A binder of this de novo designed NTF2 protein must cover a surface where aromatic and aliphatic side chains lie beside acids, amides and exposed backbone. The chemical problem is to bury the nonpolar groups without stranding the polar ones. All structures and outcomes here come from modelling, and remain plausible predictions that no measurement has checked.

Target sequence: GSHMTQEEVRKIMEKLKKAFKQGNPEQIVSLLSPDVRVKVGNQEFSGSEEAEKMWRKLMKFVDRVEVRRVKVDENRVEIEVEFEVNGQRYSMEFHFEVENGKVRRVEIRISPTMKKLMKQILNYG

Starting binder, an 86-residue minibinder: MDFDELVDELAEEMIEDLKEAAEEAVEERREEGKGEEAIEEVKKKLERAIQKAKNWADFIKAQGASEEQAREMLKNSRNSLIRLLQ

Structure prediction before any mutation:
Amino acid sequence: GSHMTQEEVRKIMEKLKKAFKQGNPEQIVSLLSPDVRVKVGNQEFSGSEEAEKMWRKLMKFVDRVEVRRVKVDENRVEIEVEFEVNGQRYSMEFHFEVENGKVRRVEIRISPTMKKLMKQILNYG
Amino acid sequence: MDFDELVDELAEEMIEDLKEAAEEAVEERREEGKGEEAIEEVKKKLERAIQKAKNWADFIKAQGASEEQAREMLKNSRNSLIRLLQ
């Protein structure tokens, strides 16, 4: 388990929640550990540089975000969101593992209908 | 008018709509007695909305969409961004 207190985990949760509501990539990127691992479907991104590129590409096309649910379980933060992209709403679940004040692992669970769009966005740039 | 010029014109129209929506949002906050921080929040949301409009225009031009697809995509994005400003 993590050495982080529940108060410390909740602080990170609040920063993550705010970043989603504002659509501001810098807020999330600053929370990533240098060795972060991000999984989106069958794709993996290793390190904060790759994760930042992926996140910035995604957020360029997300017009609006609604945070639906936030849950903290020990060192894990779950955030369920709806993204609005080109008039369509997509449900996504972000599972963050936090350690030493930073996000060390992210799993992004997406619906089948979003997989095609995610590929288009991530391959665009 | 070529396709890229059309997309840029549509994006400019969208940006003007976003600016009008932001002005309405600012007026609403003032009528509710909100302070300068609430007004600044709207302005920051507008800056982001304008950048997203430009991002969509660039994406549309790069993808080789039809004129009809470009109009629909920008309209859809515009509607979502107006809701962001509210």
């Amino acid at each position: 388990g993590s050495h982080m207190t529940q108060e410390e985990v909740r602080k990170i949760m609040e920063k993550l929640k705010k970043a989603f509501k504002q659509g501001n990539p810098e807020q999330i990127v600053s929370l990533l550990s240098p060795d972060v691992r991000v999984k989106v479907g069958n794709q993996e991104f290793s390190g904060s540089e790759e994760a930042e590129k992926m996140w910035r590409k995604l957020m360029k096309f997300v017009d609006r975000v609604e945070v639906r649910r936030v849950k903290v379980d020990e060192n894990r933060v779950e955030i369920e969101v709806e993204f609005e992209v080109n008039g369509q709403r997509y449900s996504m679940e972000f599972h963050f593992e936090v350690e030493n004040g930073k996000v060390r692992r992210v799993e992004i669970r997406i619906s089948p209908t979003m997989k095609k769009l995610m590929k288009q966005i991530l391959n665009y740039g | 008018m070529d396709f890229d010029e059309l997309v840029d014109e549509l994006a400019e129209e969208m940006i003007e709509d976003l600016k009008e929506a932001a002005e309405e949002a600012v007026e609403e906050r003032r009528e509710e007695g909100k302070g300068e921080e609430a007004i600044e929040e709207v302005k920051k949301k507008l800056e982001r909305a304008i950048q997203k409009a430009k991002n969509w225009a660039d994406f549309i031009k790069a993808q080789g969409a039809s004129e009809e697809q470009a109009r629909e995509m920008l309209k859809n994005s515009r509607n979502s961004l107006i809701r962001l400003l509210q």

The starting design is the first lead, and meets the target with its second and third helices. From the second, Lys52 and Asn55 hydrogen-bond to target backbone, Trp56 lies against the target's Phe61, Val85 and Asn86, and Phe59 against its Phe61 and Tyr124. The third helix faces the target's Asp63, Glu84 and Asn86. Every substitution is made in the binder.

## Positions 63 and 73

The variant with glutamine 63 to leucine and methionine 73 to glutamate is predicted to perform worse than the current lead. Gln63 had grazed the target's Tyr124, and Met73 had rested on its Asn86. The variant has no reliable pose, so neither the lost amide nor the added charge can be singled out.

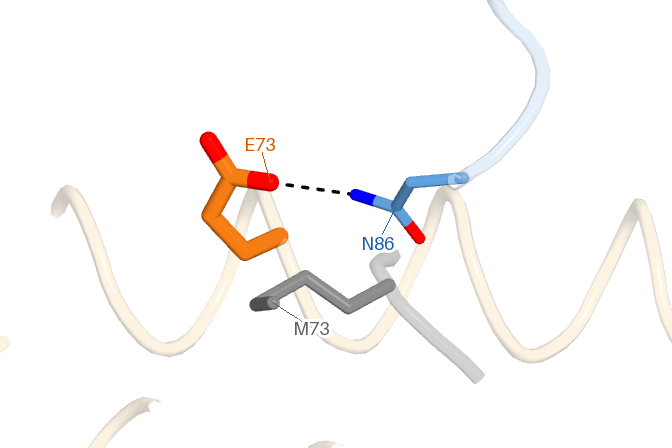
Methionine 73 to glutamate beside target Asn86, with the old side chain gray, the new one orange and target residues blue. These views use one predicted model apiece and draw its polar contacts as dashes; the text goes by what most predictions agree on, which may be fewer bonds.

## Positions 59 and 84

With phenylalanine 59 to arginine and leucine 84 to isoleucine, predicted affinity falls sharply. Phe59 had nestled against the target's Phe61 and Tyr124, while Leu84 only brushed its Asp63 and Arg64. No dependable complex emerges. A charge would plausibly be costly among those rings, but this pair alone cannot assign the cause.

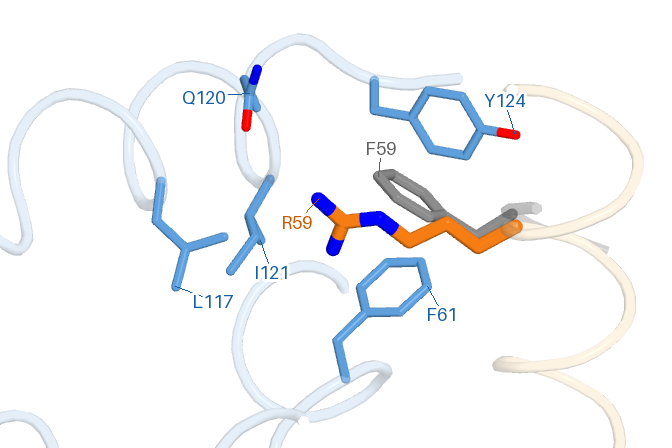
Phenylalanine 59 to arginine, with target Phe61, Leu117, Gln120, Ile121 and Tyr124.

## Position 84

Leucine 84 to isoleucine on its own gives a much better predicted binder, which becomes the current lead. Branched nearer the backbone, isoleucine settles against the target's Asp63 and Arg64, which leucine hardly reached.

The binder also appears to reseat. Its Asn55 gains contact with target Phe61, its Phe59 with Ile121, and its Met73 backbone bonds to Asn86. In exchange, Lys52 stops packing against target Val62, and hydrogen bonds from Trp56 to Asp63 and from Asn76 to the Asn86 backbone disappear. The result points to arginine as the liability in the previous variant.

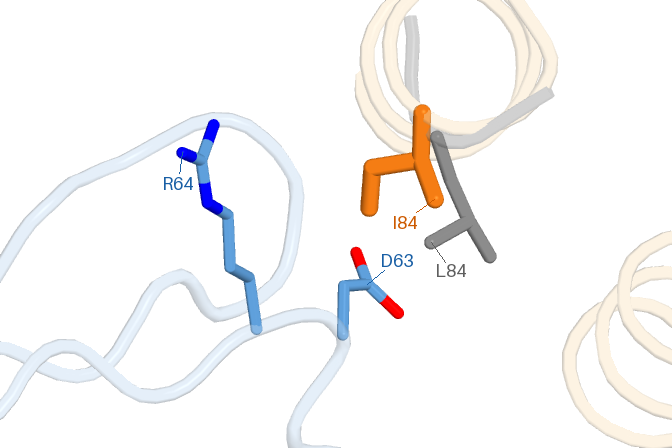
Leucine 84 to isoleucine near target Asp63 and Arg64, with the old binder laid onto the new pose.

## Position 73

Were the binder to take on methionine 73 to isoleucine, the expected result would be a large loss of binding. Side-chain packing on the target's Asn86 replaces the backbone hydrogen bond to it, and the binder's Asn55 and Phe59 lose their new contacts with Phe61 and Ile121. The stiffer, branched residue may disturb the seating of the whole binder.

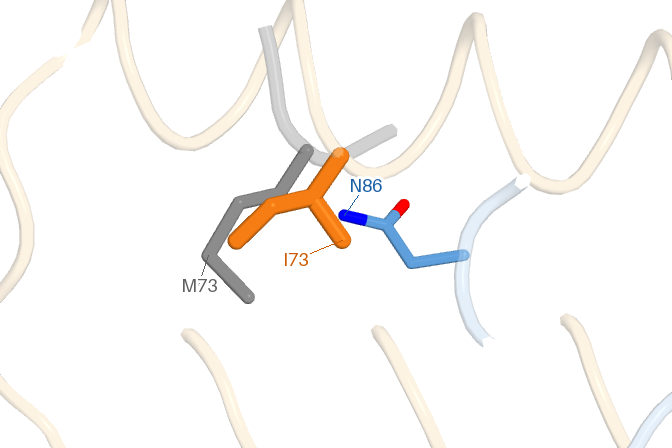
Methionine 73 to isoleucine beside target Asn86.

## Position 28

For this binder, glutamate 28 to lysine is predicted to be about neutral. Neither residue makes lasting contact with the target from this spot on the first helix, which probably explains why a charge reversal is tolerated. The lead keeps glutamate.

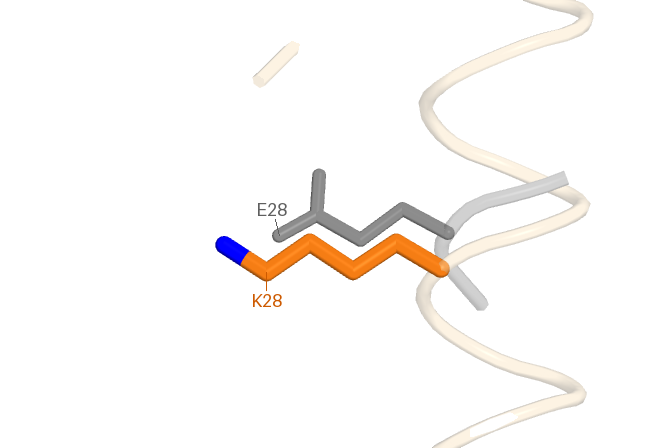
Glutamate 28 to lysine, with no target residue near enough to draw.

## Positions 65 and 73

As for alanine 65 to leucine with methionine 73 to isoleucine, the variant is modelled to bind more loosely. Loop position 65 stays clear of the target, and Ile73 again trades the backbone bond to target Asn86 for packing. The contacts do not explain why the loss is milder than with isoleucine alone.

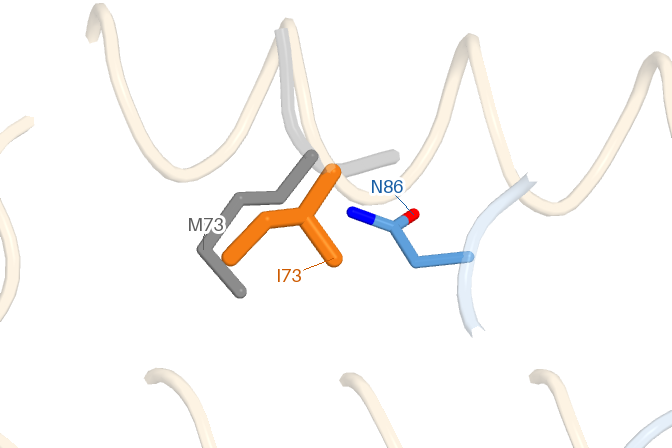
Methionine 73 to isoleucine in the double variant, beside target Asn86.

## Position 63

Against the target, the glutamine 63 to alanine variant is predicted to perform worse than the current lead. Glutamine's light touch on the target's Gln120 and Tyr124 vanishes, and the binder's neighbouring Ala62 also leaves Tyr124. A long polar side chain may help hold this edge of the interface in place.

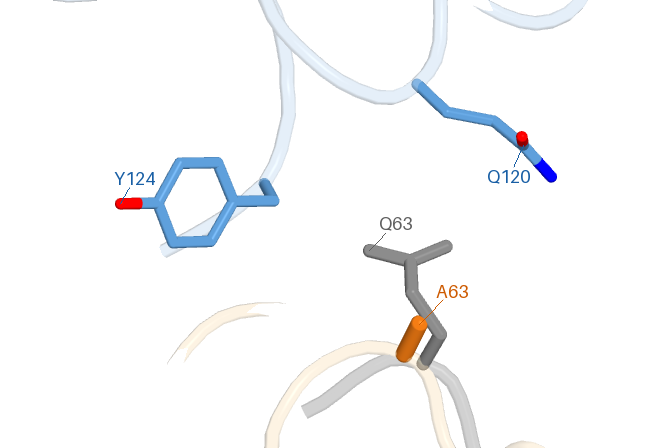
Glutamine 63 to alanine, with target Gln120 and Tyr124.

## Position 81

For the leucine 81 to proline variant, computed affinity falls steeply. Leucine lay against the target's Asp63, which proline scarcely reaches. The binder loses hydrogen bonds from Ser80 to Asp63 and from Lys52 to the Met59 backbone, and its Arg83 nears the like-charged target Arg64. Proline lacks a backbone NH and probably distorts the third helix.

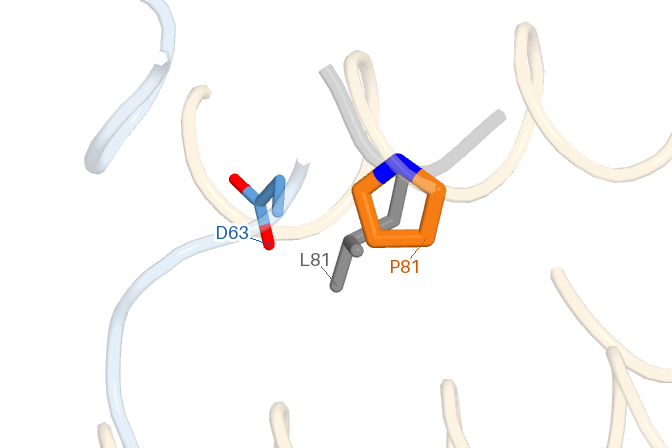
Leucine 81 to proline beside target Asp63.

## Positions 76 and 77

Asparagine 76 to threonine with serine 77 to aspartate makes a much worse predicted binder. Threonine preserves packing on the target's Asn86, but where serine skimmed that residue, aspartate puts a negative charge near the target's Asp63. Hydrogen bonds from the binder's Met73 backbone to Asn86 and Ser80 to Asp63 are lost. Repulsion is a likely cause, though neither substitution is tested alone.

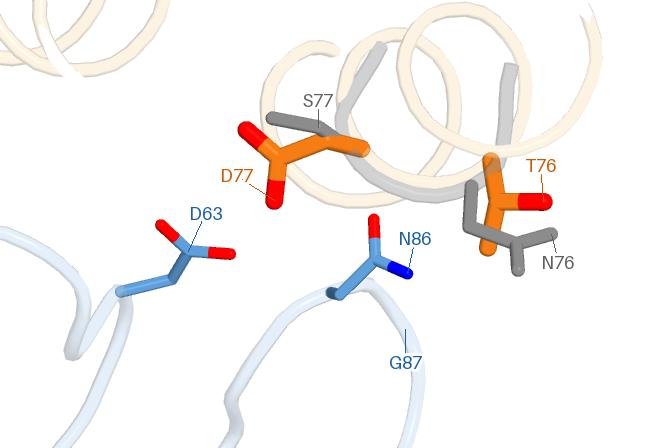
Asparagine 76 to threonine and serine 77 to aspartate, with target Asp63, Asn86 and Gly87.

## Position 81 again

Were the binder to adopt leucine 81 to histidine, predicted binding would hardly change. Histidine keeps leucine's packing on the target's Asp63 and adds a hydrogen bond to it, while the binder's Ser80 loses its own. The carboxylate seems merely to exchange partners, and the lead keeps leucine.

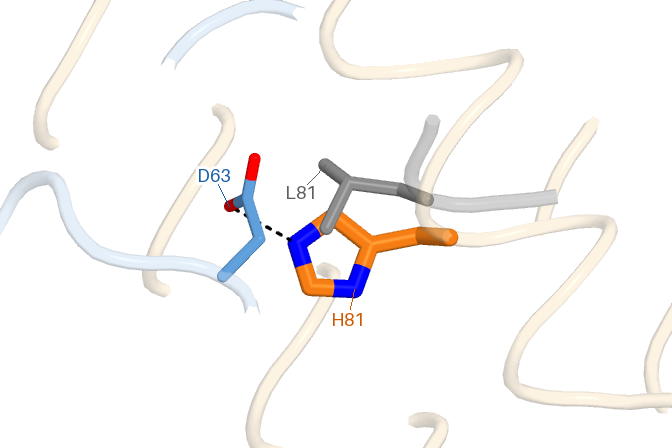
Leucine 81 to histidine beside target Asp63.

## Position 80

Serine 80 to alanine is computed to leave binding about level, and is not carried forward. The hydroxyl's bonds to the target's Asp63 and Glu84 give way to glancing contact with those residues and Gly87. Such bonds may earn little because water can satisfy the same groups.

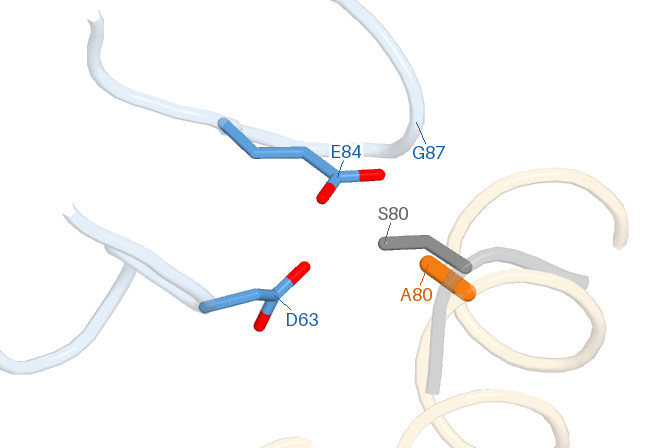
Serine 80 to alanine, with target Asp63, Glu84 and Gly87.

## Position 59

With phenylalanine 59 to isoleucine, the binder is predicted to hold the target far more loosely. The ring had spanned the target's Phe61, Gln120, Ile121 and Tyr124, and without it no trustworthy pose is found. Hydrophobicity alone appears insufficient: this patch probably needs the reach and flat face of the ring.

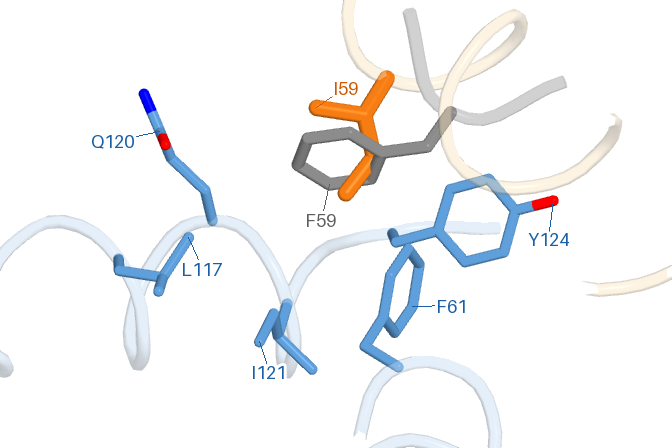
Phenylalanine 59 to isoleucine, with target Phe61, Leu117, Gln120, Ile121 and Tyr124.

## Positions 55 and 59

The variant with asparagine 55 to aspartate and phenylalanine 59 to leucine is expected to perform worse than the current lead. Aspartate still lies against the target's Lys60 and Phe61 but, lacking the amide donor, loses the bond to the Lys60 backbone. Leucine retains the target's Phe61 and Tyr124 while giving up Gln120 and Ile121. Either change could account for the decline.

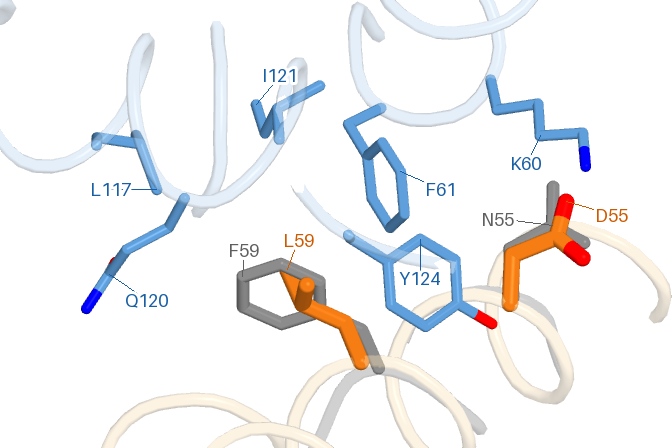
Asparagine 55 to aspartate and phenylalanine 59 to leucine, with target Lys60, Phe61, Leu117, Gln120, Ile121 and Tyr124.

## Positions 56 and 63

For the variant with tryptophan 56 to histidine and glutamine 63 to leucine, predicted affinity drops greatly. Trp56 had covered the target's Phe61, Val85 and Asn86, and Gln63 had brushed its Gln120 and Tyr124. The model cannot place this variant with confidence. The smaller, more polar ring is a natural suspect, but leucine may contribute.

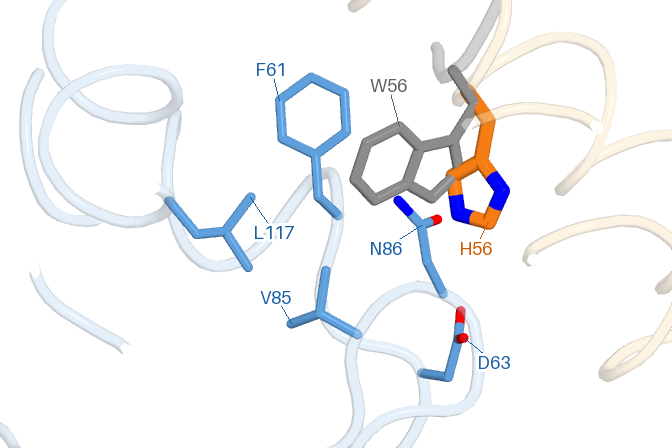
Tryptophan 56 to histidine, with target Phe61, Asp63, Val85, Asn86 and Leu117.

## Positions 45 and 81

Lysine 45 to leucine with leucine 81 to glycine yields a better predicted binder, and both pass into the current lead. Position 45 has no lasting target contact before or after, and glycine gives up packing on the target's Asp63. The binder's Asn76 gains hydrogen bonds to Asn86, including its backbone. Meanwhile its Ala62 leaves target Tyr124, Ile84 leaves Asp63, and Ser80 loses its bond to Glu84. Less bulk may let the third helix settle differently, but the credit cannot be divided between the substitutions.

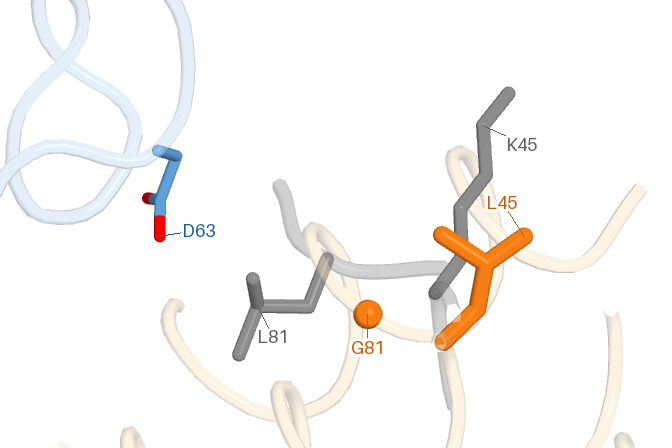
Leucine 81 to glycine and lysine 45 to leucine, with target Asp63.

## Position 56

Were the binder to take on tryptophan 56 to phenylalanine, a large loss of binding would be expected. The indole had bridged the target's Phe61, Val85 and Asn86, and the variant has no credible pose. As with histidine, a single ring may be too small to fill the space.

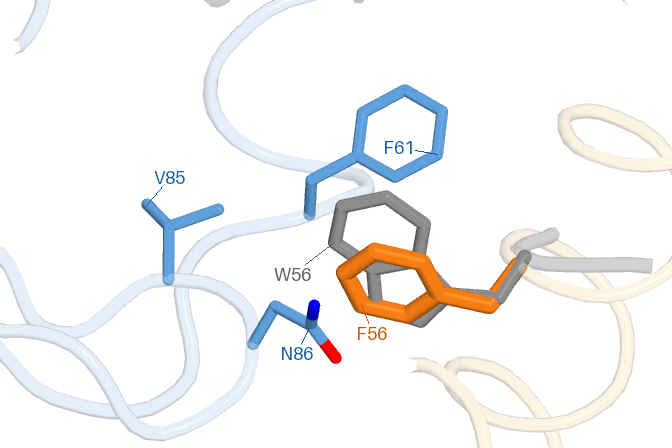
Tryptophan 56 to phenylalanine, with target Phe61, Val85 and Asn86.

## What the target wants

The best design carries lysine 45 to leucine, leucine 81 to glycine and leucine 84 to isoleucine. It has a confidently modelled interface and is predicted to bind far better than the start.

Final binder: MDFDELVDELAEEMIEDLKEAAEEAVEERREEGKGEEAIEEVKKLLERAIQKAKNWADFIKAQGASEEQAREMLKNSRNSGIRILQ

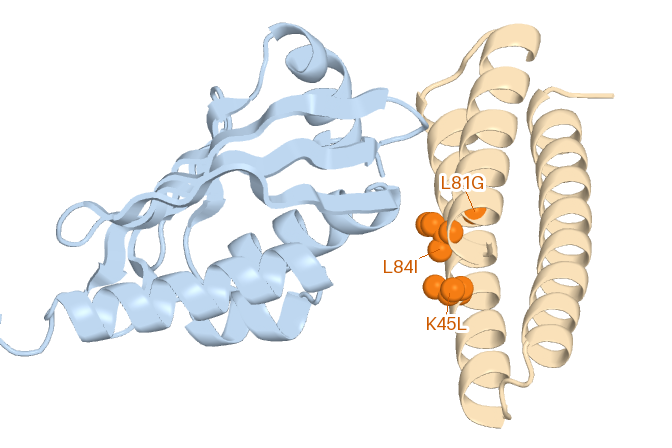
The final complex, with the target pale blue, the binder pale orange and side chains that differ from the start as orange spheres.

The predictions favor two aromatic anchors on the binder: Trp56 across the target's Phe61, Val85 and Asn86, and Phe59 across its Phe61, Gln120, Ile121 and Tyr124, with the binder's Gln63 alongside. Around them, the binder's Lys52 and Asn55 donate hydrogen bonds to target backbone, Asn76 and the Met73 backbone engage target Asn86, and Arg83 pairs with target Glu84, although Lys52 and Arg83 are never varied.

On the third helix, the predictions prefer methionine to isoleucine at 73, and isoleucine to leucine at 84. The Ser80 hydroxyl appears dispensable, and position 81 accepts leucine, histidine or, together with Leu45, glycine. They argue against shrinking either anchor, cutting Gln63 back to alanine, placing proline at 81 and, less certainly, bringing an acid close to the target's Asp63.